# Recognizing dihydroneopterin aldolase with a minibinder

The target is dihydroneopterin aldolase from *Deinococcus*, possibly a single domain of it, and the binder is a 73-residue miniprotein. All structures here are modeled, so every effect on binding is a prediction and not a measurement.

Target sequence: MTSRVVLEGLEFHARHGVYDTEAVLGARFVVDAELHYDFAGLPDDLARAVNYAAVYDAIRDEVTGRRHNLIEVLTDRIARRLLCDQPTLERVVVRVHKPFAPLPGVFRDVYAELELRQDTARA

Starting binder: GIKISDNLEIDIKVRRLKDGSFEITVIAKYLVKGKWQKAPAEQHVYKEEDVEKVIERRVEQFTSSVEYLVKNQ

The predicted pose of the binder on its target:
């Protein structure tokens, strides 16, 4: 079994999506990232832990950077970047939420979720 | 239109269709960089029971988006 650190509810403004209002006004996006690595028994030493401040910066850069039509693509890019930047991670679970997606219905949330393992990302 | 804030006014057109559903057209007018601008119209058809909640959600999203644009203009 492995342990995890979770960055939950990271809010950003961005223009992802295919609707004209999204391109013009943008919308709120929310990101969750589960960082899975074995930290049971680690010494109290920052050099040995995953740097979650660097994780936050990477997520912010991906979300506020290039516009994507599909949140699935953004989710995949974030997951791959985190594994690339943080080789200590065994796997990540990334969720990109689009709660104000302009769909023709009533719903609480819309999100894409991807689990990616370090060995899979390198293959 | 309905004034939401100093920087946002929302026009909502509601048309009842023959089958009892509602066609809702939402147009945001917003003030950024000293000029009033008009976002593209959003038009969808909803069941009567969903109309109130949809309007609330679209107003919330447009308000949030315009506040961000004003702060970062």
């Amino acid at each position: 079994m492995t342990s995890r650190v979770v960055l939950e509810g990271l809010e950003f403004h961005a223009r992802h999506g295919v609707y004209d209002t999204e391109a013009v006004l943008g919308a709120r996006f929310v990101v969750d990232a589960e960082l899975h690595y074995d930290f049971a028994g680690l010494p109290d030493d920052l050099a040995r832990a995953v740097n979650y401040a660097a994780v936050y910066d990477a997520i912010r850069d991906e979300v506020t950077g290039r516009r994507h039509n599909l949140i699935e693509v953004l989710t995949d890019r974030i997951a791959r970047r985190l594994l690339c930047d943080q080789p200590t991670l065994e796997r990540v679970v990334v969720r990109v939420h689009k709660p104000f997606a302009p769909l023709p219905g009533v719903f609480r949330d819309v999100y894409a979720e991807l689990e990616l393992r370090q060995d899979t990302a390198r293959a | 239109g309905i004034k939401i804030s100093d920087n946002l006014e929302i026009d909502i057109k509601v048309r009842r269709l023959k089958d009892g559903s509602f066609e809702i057209t939402v147009i945001a007018k917003y003030l950024v960089k000293g000029k009033w601008q008009k976002a593209p119209a959003e038009q969808h058809v909803y069941k009567e029971e969903d109309v109130e909640k949809v309007i609330e959600r679209r107003v919330e999203q447009f308000t949030s988006s315009v506040e961000y644009l004003v702060k970062n203009q």

The binder lays a helix and neighboring strands against two main regions of the target. Binder residues Tyr30, Ala39, Phe62, Ser65 and Leu69 gather around the target's Leu25, which lies in a short helix. Binder residues 44, 46, 50, 53, 57, 58, 60 and 61 meet the target loop running from Pro99 to Val106.

Each round is compared with the incumbent, the best design so far. Residues belong to the binder unless identified as the target's.

## The helix and its neighboring loop

Round 1 changes Ser65 to Met. This helix serine rests against target Leu25 and hydrogen-bonds to the backbone of target Gly26. With the replacement, binding is predicted to fall sharply. No reliable pose emerges. Methionine lacks the hydroxyl and is probably too long for a site so near the target's main chain.

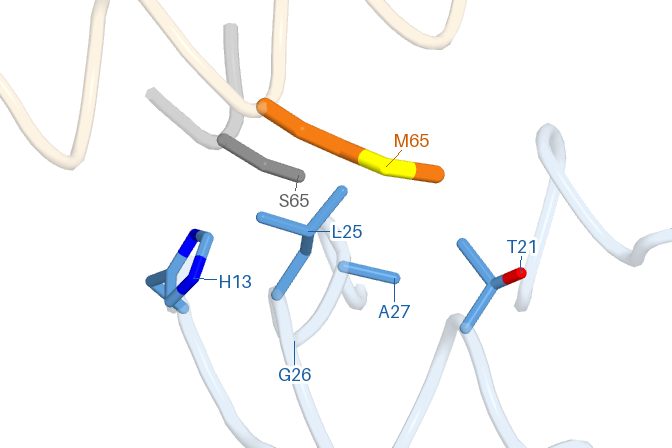
Ser65 to Met near target Leu25 and Gly26, with the old side chain gray, the new one orange and target residues blue. Throughout, dashed lines are the polar contacts of just the one model drawn; only those that persist from model to model count as bonds in the text.

Round 2 combines Pro40 to Phe with Tyr68 to His. The loop proline touches target Asp20 and Val24, and the helix tyrosine lies against target His13. The predicted effect is strongly unfavorable. The binder cannot be placed with confidence, and either a loosened loop or a smaller ring at 68 could be responsible.

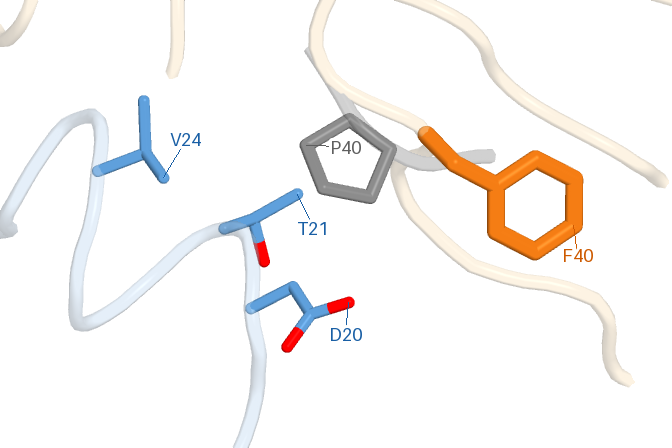
Pro40 to Phe beside target Asp20, Thr21 and Val24.

Round 3 makes Arg58 to Gln and Tyr68 to Trp. The helix arginine hydrogen-bonds to the backbone of target Phe100 and touches target Pro102, while Tyr68 meets target His13. The change hurts predicted binding. Trp68 still reaches that histidine, but Gln58 finds no steady partner. His44 also leaves target Pro104, and Gln61 loses its bond to target Gly26, suggesting a shift in the wider fit.

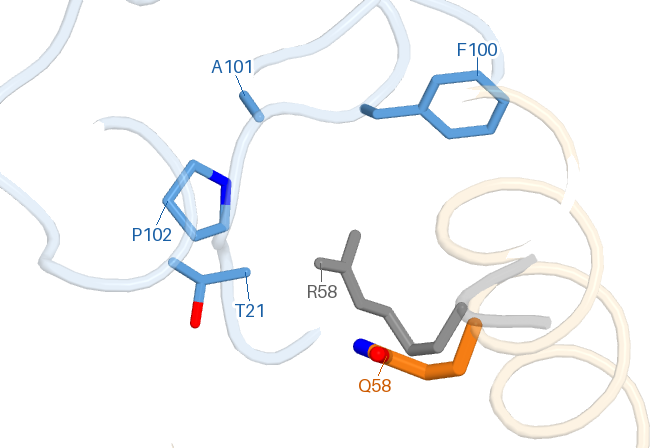
Arg58 to Gln near target Phe100 and Pro102.

Round 4 changes Ser65 to His, again at target Leu25 and Gly26. In this variant the modeled interaction is greatly weakened. The pose is uncertain. Since a polar ring fares as poorly as methionine, size seems the likelier problem.

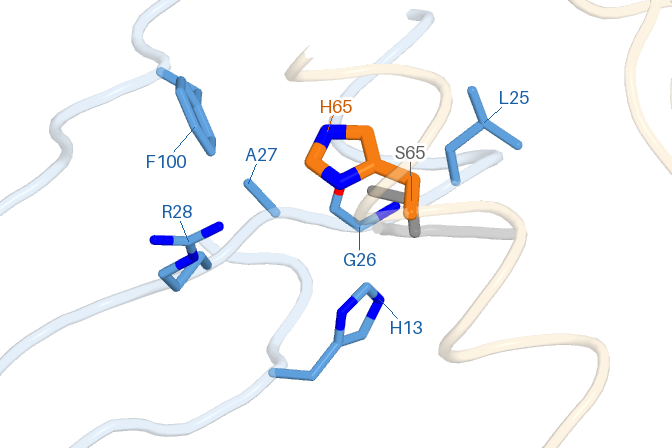
Ser65 to His near target Leu25, Gly26 and Ala27.

Round 5 pairs Arg58 to Met with Tyr68 to His, altering the contacts with target Phe100, Pro102 and His13. If both are applied, binding is expected to go down. His68 keeps its partner, Met58 has no steady one, and His44 and Gln61 suffer the same losses as in round 3. Neither round separates position 58 from position 68.

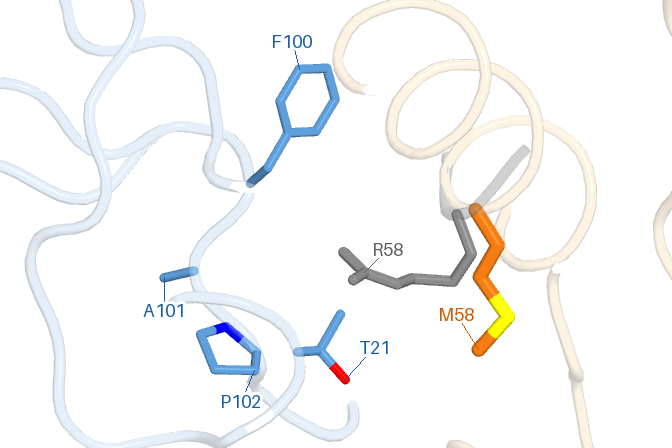
Arg58 to Met near target Phe100 and Pro102.

Round 6 brings Glu42 to Leu, Val45 to Glu and Gln61 to Ile. Loop residue Glu42 hydrogen-bonds to target Thr21, and strand residue Val45 grazes target Pro104. Gln61, on the helix, touches target Phe100 and bonds to the backbone of target Gly26. The computed effect is unfavorable. No dependable pose results. Two polar side chains become hydrocarbon, which may matter, but no single replacement can be blamed.

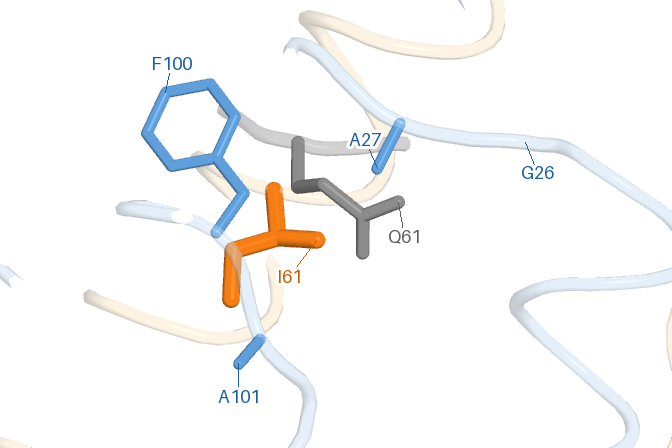
Gln61 to Ile near target Gly26 and Phe100.

Round 7 makes Arg58 to Phe, Phe62 to Met and Ser65 to Arg. Arg58 meets target Phe100 and Pro102, while the other two helix residues flank target Leu25. The change hurts predicted binding. Placement is again uncertain, consistent with crowding at 65, though the accompanying replacements may contribute.

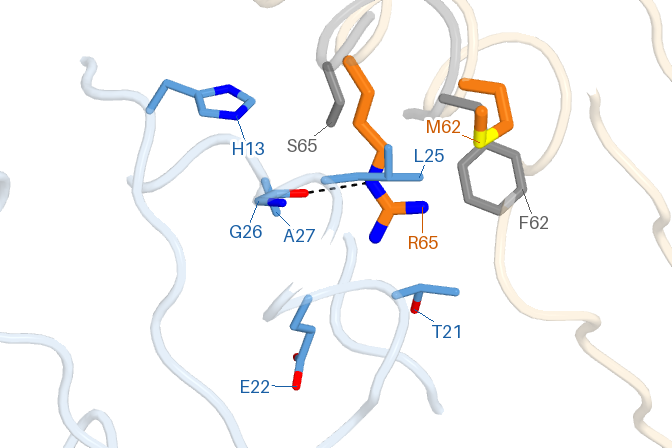
Ser65 to Arg and Phe62 to Met around target Leu25 and Gly26.

Round 8 combines Arg58 to Leu with Glu60 to Ala, both at helix positions that contact target Phe100. The modeled interaction is essentially preserved, and the incumbent stays. Ala60 still touches the phenylalanine, while Leu58 makes no steady contact. Arg57 trades its backbone bond to target Pro99 for bonds to target Leu103 and Gly105, perhaps offsetting lost packing by His44 and Tyr46. Arginine at 58 appears dispensable here.

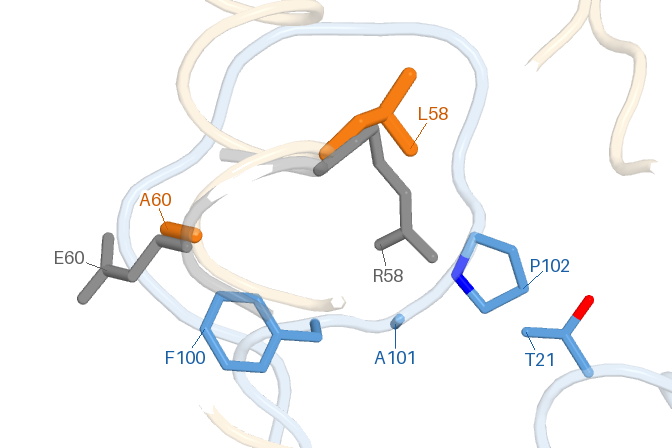
Arg58 to Leu and Glu60 to Ala near target Phe100 and Pro102.

## Contacts around Leu25 and Arg28 of the target

Round 9 makes Ala28 to Leu, Glu42 to Asp and Val54 to Ala. Strand residue Ala28 grazes target Leu25, Glu42 bonds to target Thr21, and helix residue Val54 brushes target Gly105 and Val106. With all three, binding is predicted to stay about level, so none is kept. Leu28 now packs against the target leucine, but the shorter Asp42 loses the hydrogen bond and Arg58 loses its contacts. Gains and losses may cancel.

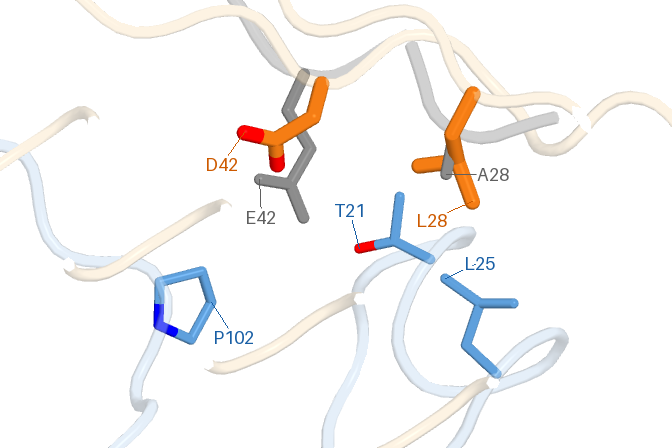
Glu42 to Asp and Ala28 to Leu near target Thr21 and Leu25.

Round 10 changes Ser64 to Glu, at a helix position with no steady target contact. The predicted effect is favorable, and the variant becomes the incumbent. Glu64 lies against target Arg28, on a strand, and forms a salt bridge with it. The longer, negative side chain apparently recruits a charge that serine could not reach, outweighing Arg58's lost packing on target Pro102.

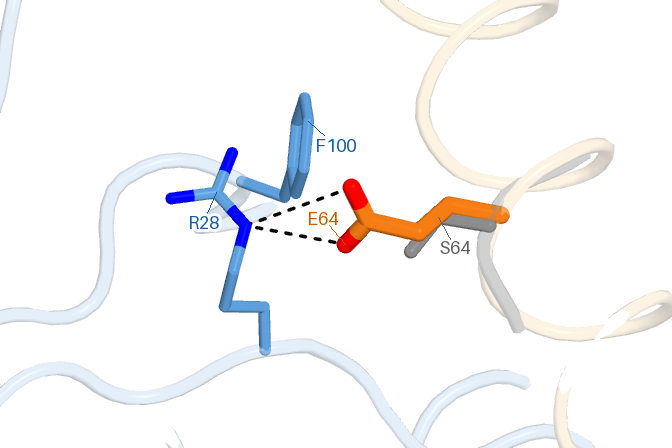
Ser64 to Glu beside target Arg28 and Phe100.

Round 11 changes Tyr30 to His. In the incumbent this strand tyrosine covers target Val24 and Leu25. The replacement hurts predicted binding. His30 reaches only the leucine, and Arg57 loses a backbone bond to target Phe107. A smaller, more polar ring probably covers this hydrophobic patch less well.

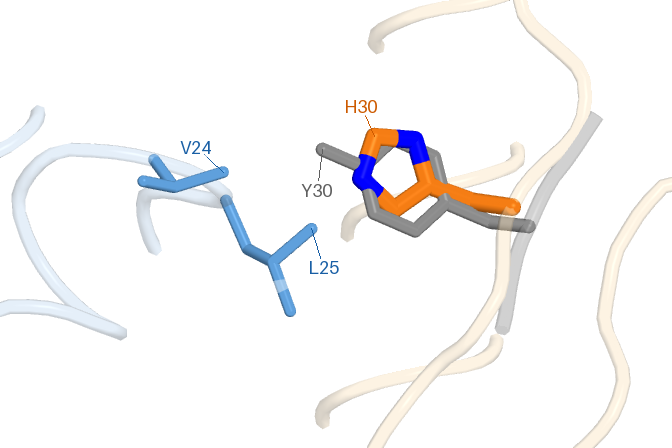
Tyr30 to His against target Val24 and Leu25.

Round 12 pairs Ala39 to Gln, in the loop, with Ser65 to Tyr. Both original residues touch target Leu25. The modeled interaction is greatly weakened. No trustworthy pose remains, as with every enlargement at 65, although Gln39 may add to the crowding.

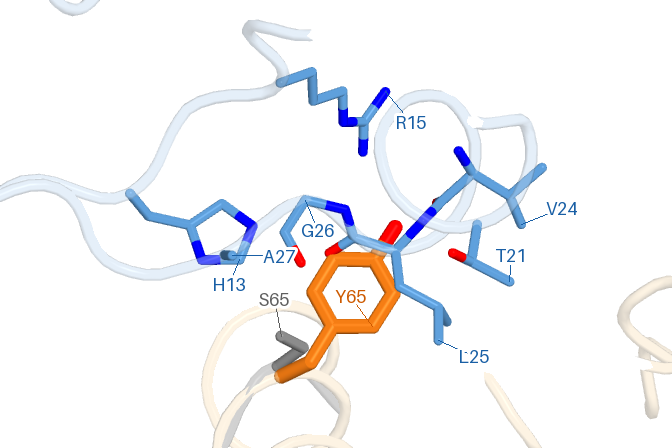
Ser65 to Tyr near target Leu25 and Gly26, with the variant laid onto the earlier design's pose.

Round 13 changes Leu69 to Tyr, late in the helix and in contact with target Leu25. If it is applied, binding is expected to drop steeply. Tyr69 keeps the contact and Val66 joins it, but packing is lost between Tyr30 and target Val24, Glu42 and target Thr21, and Arg57 and target Phe100. The larger ring may wedge the partners out of register.

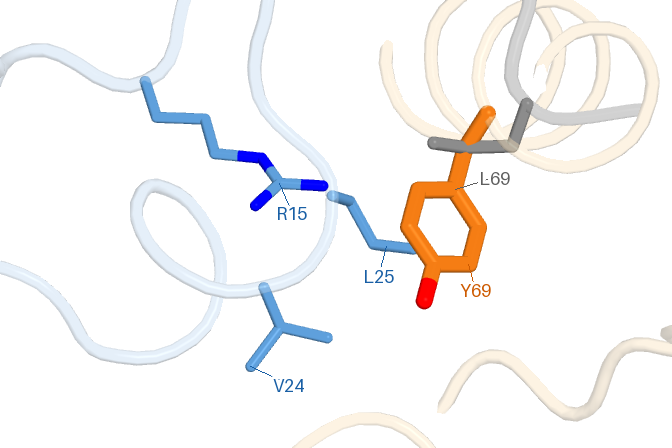
Leu69 to Tyr near target Arg15, Val24 and Leu25.

## Contacts from His13 to Pro104 of the target

Round 14 changes Arg58 to Trp, removing the side chain that bonds to the backbone of target Phe100. The computed effect is about null, and the incumbent stands. Trp58 only skims target Pro102. Pro40 and Phe62 gain contacts with target Thr21, while Gln61 loses its bond to target Gly26. Position 58 seems able to accept very different side chains.

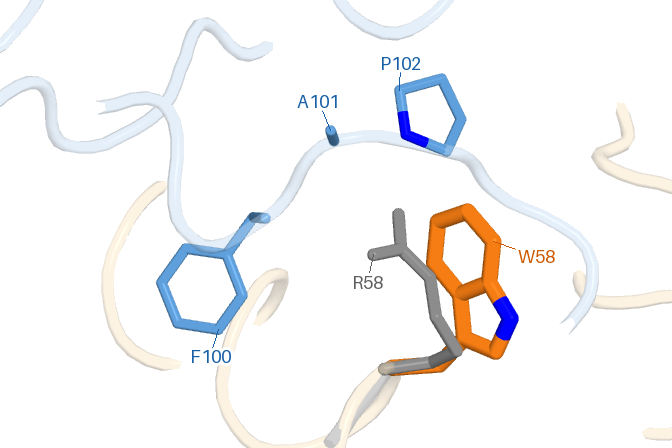
Arg58 to Trp near target Phe100 and Pro102.

Round 15 changes Tyr68 to Gln, opposite target His13. The replacement badly hurts predicted binding. Gln68 still touches the histidine, but Glu64 shifts its packing from target Arg28 to target Phe100, and Gln61 loses its bond to target Gly26. Tyrosine may help seat this end of the helix. Because Trp and His here also accompanied declines, a ring alone may not suffice.

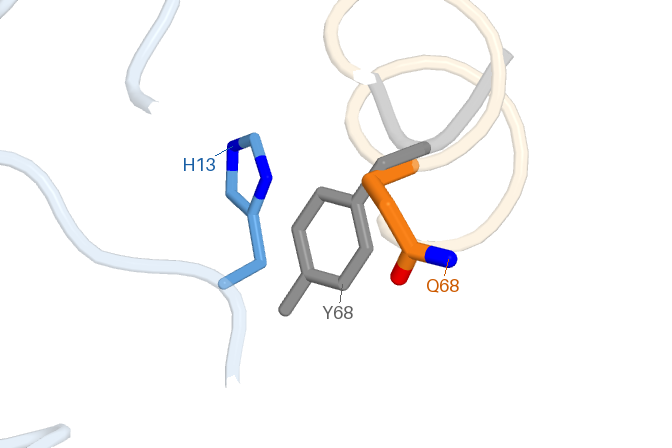
Tyr68 to Gln beside target His13.

Round 16 combines His44 to Phe with Arg58 to Lys. The strand histidine bonds to the backbone of target Pro102 and touches target Pro104, while Arg58 bonds to target Phe100. The modeled interaction is strengthened, and both replacements enter the incumbent. Phe44 packs against target Tyr19, Pro102 and Pro104, whereas Lys58 hardly touches the target. Arg57 and Gln61 each lose a backbone bond. A nonpolar ring among tyrosine and proline rings is a plausible source of the gain, though it is not tested alone.

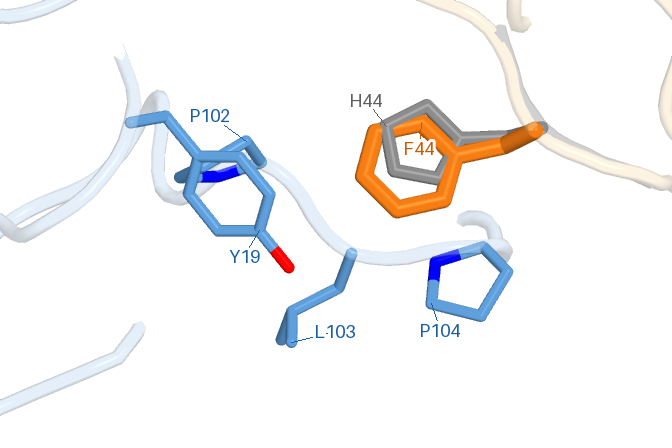
His44 to Phe among target Tyr19, Pro102 and Pro104.

Round 17 changes Ala39 to Tyr, where the alanine touches target Leu25. With this replacement, binding is predicted to fall sharply. Tyr39 instead meets target Thr21 and Val24 and bonds to the threonine's backbone. Meanwhile Pro40 loses target Asp20, Glu42 its bond to target Thr21, and Tyr46 target Gly105. The added bulk seems to win contacts by displacing its neighbors.

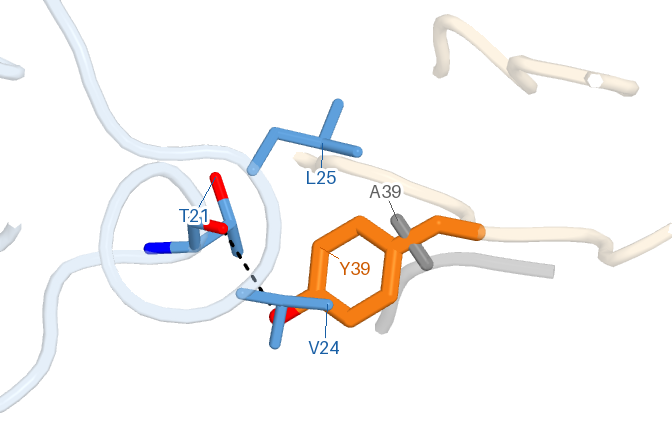
Ala39 to Tyr near target Thr21, Val24 and Leu25.

Round 18 makes Tyr30 to Leu, Glu60 to Tyr and Glu64 to Tyr. The original residues meet, respectively, the target's Val24 and Leu25, its Phe100 and its Arg28. The predicted effect is strongly unfavorable. Both new tyrosines keep their packing partners, but the salt bridge disappears and Leu30 misses target Val24. Rounds 10 and 11 suggest that both losses matter.

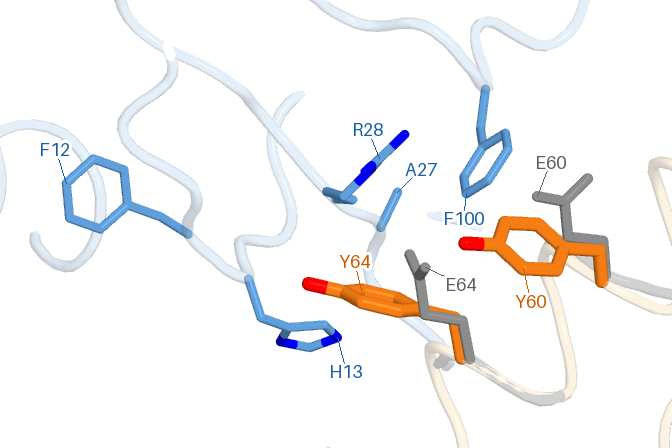
Glu64 to Tyr and Glu60 to Tyr near target Arg28 and Phe100.

Round 19 brings Leu31 to Lys, Val32 to Leu and Glu42 to Pro. The first two are strand residues without steady target contact, and Glu42 hydrogen-bonds to target Thr21. The change helps predicted binding, and all three are kept. Pro42 packs against target Tyr19 and Thr21, and the backbone of Pro40 gains a bond to that threonine. Proline may stiffen the loop in a useful shape. Lys31 and Leu32 stay clear of the target but could contribute through the fold.

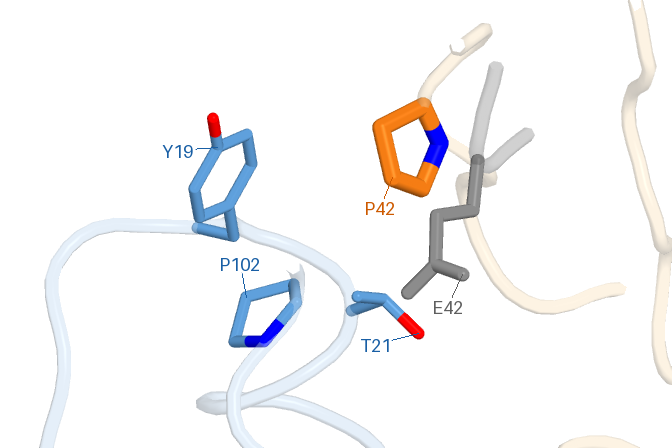
Glu42 to Pro beside target Tyr19, Thr21 and Pro102.

## The interface as a whole

The best design is the incumbent from round 19, carrying Lys31, Leu32, Pro42, Phe44, Lys58 and Glu64. Its modeled interface is confident, and its predicted binding is far better than that of the starting design.

Final binder: GIKISDNLEIDIKVRRLKDGSFEITVIAKYKLKGKWQKAPAPQFVYKEEDVEKVIERKVEQFTESVEYLVKNQ

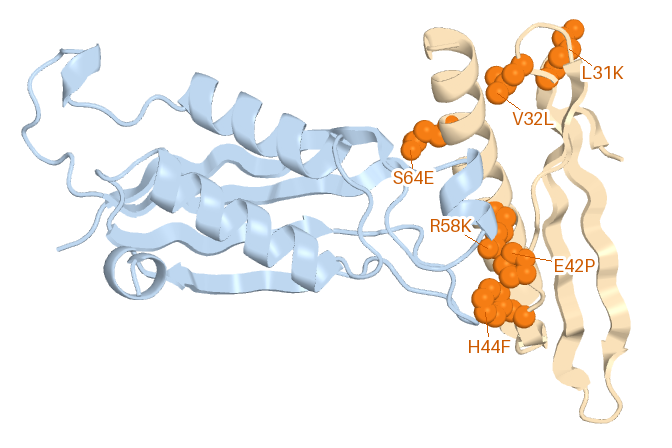
The final complex, with the target pale blue, the binder pale orange and side chains that differ from the start as orange spheres.

The predictions favor a close-fitting cradle for target Leu25, built from Tyr30, Phe62 and Leu69, with small residues at 39 and 65. Serine suits 65 because it can also bond to the backbone of target Gly26. They favor glutamate at 64 opposite target Arg28, and tyrosine at 68 against target His13.

Near the target's Tyr19, Thr21 and loop prolines, the preferred designs use nonpolar rings, Pro40, Pro42 and Phe44, although each was tested only alongside other replacements. Tyr46, Asp50, Lys53, Arg57, Glu60 and Gln61 complete the contact with the long target loop, while position 58 appears tolerant.

The predictions argue against added bulk at 39, 65 or 69, against smaller side chains at 30 or 68, and against giving up the charge at 64. Above all, they favor new contacts that leave the surrounding fit intact.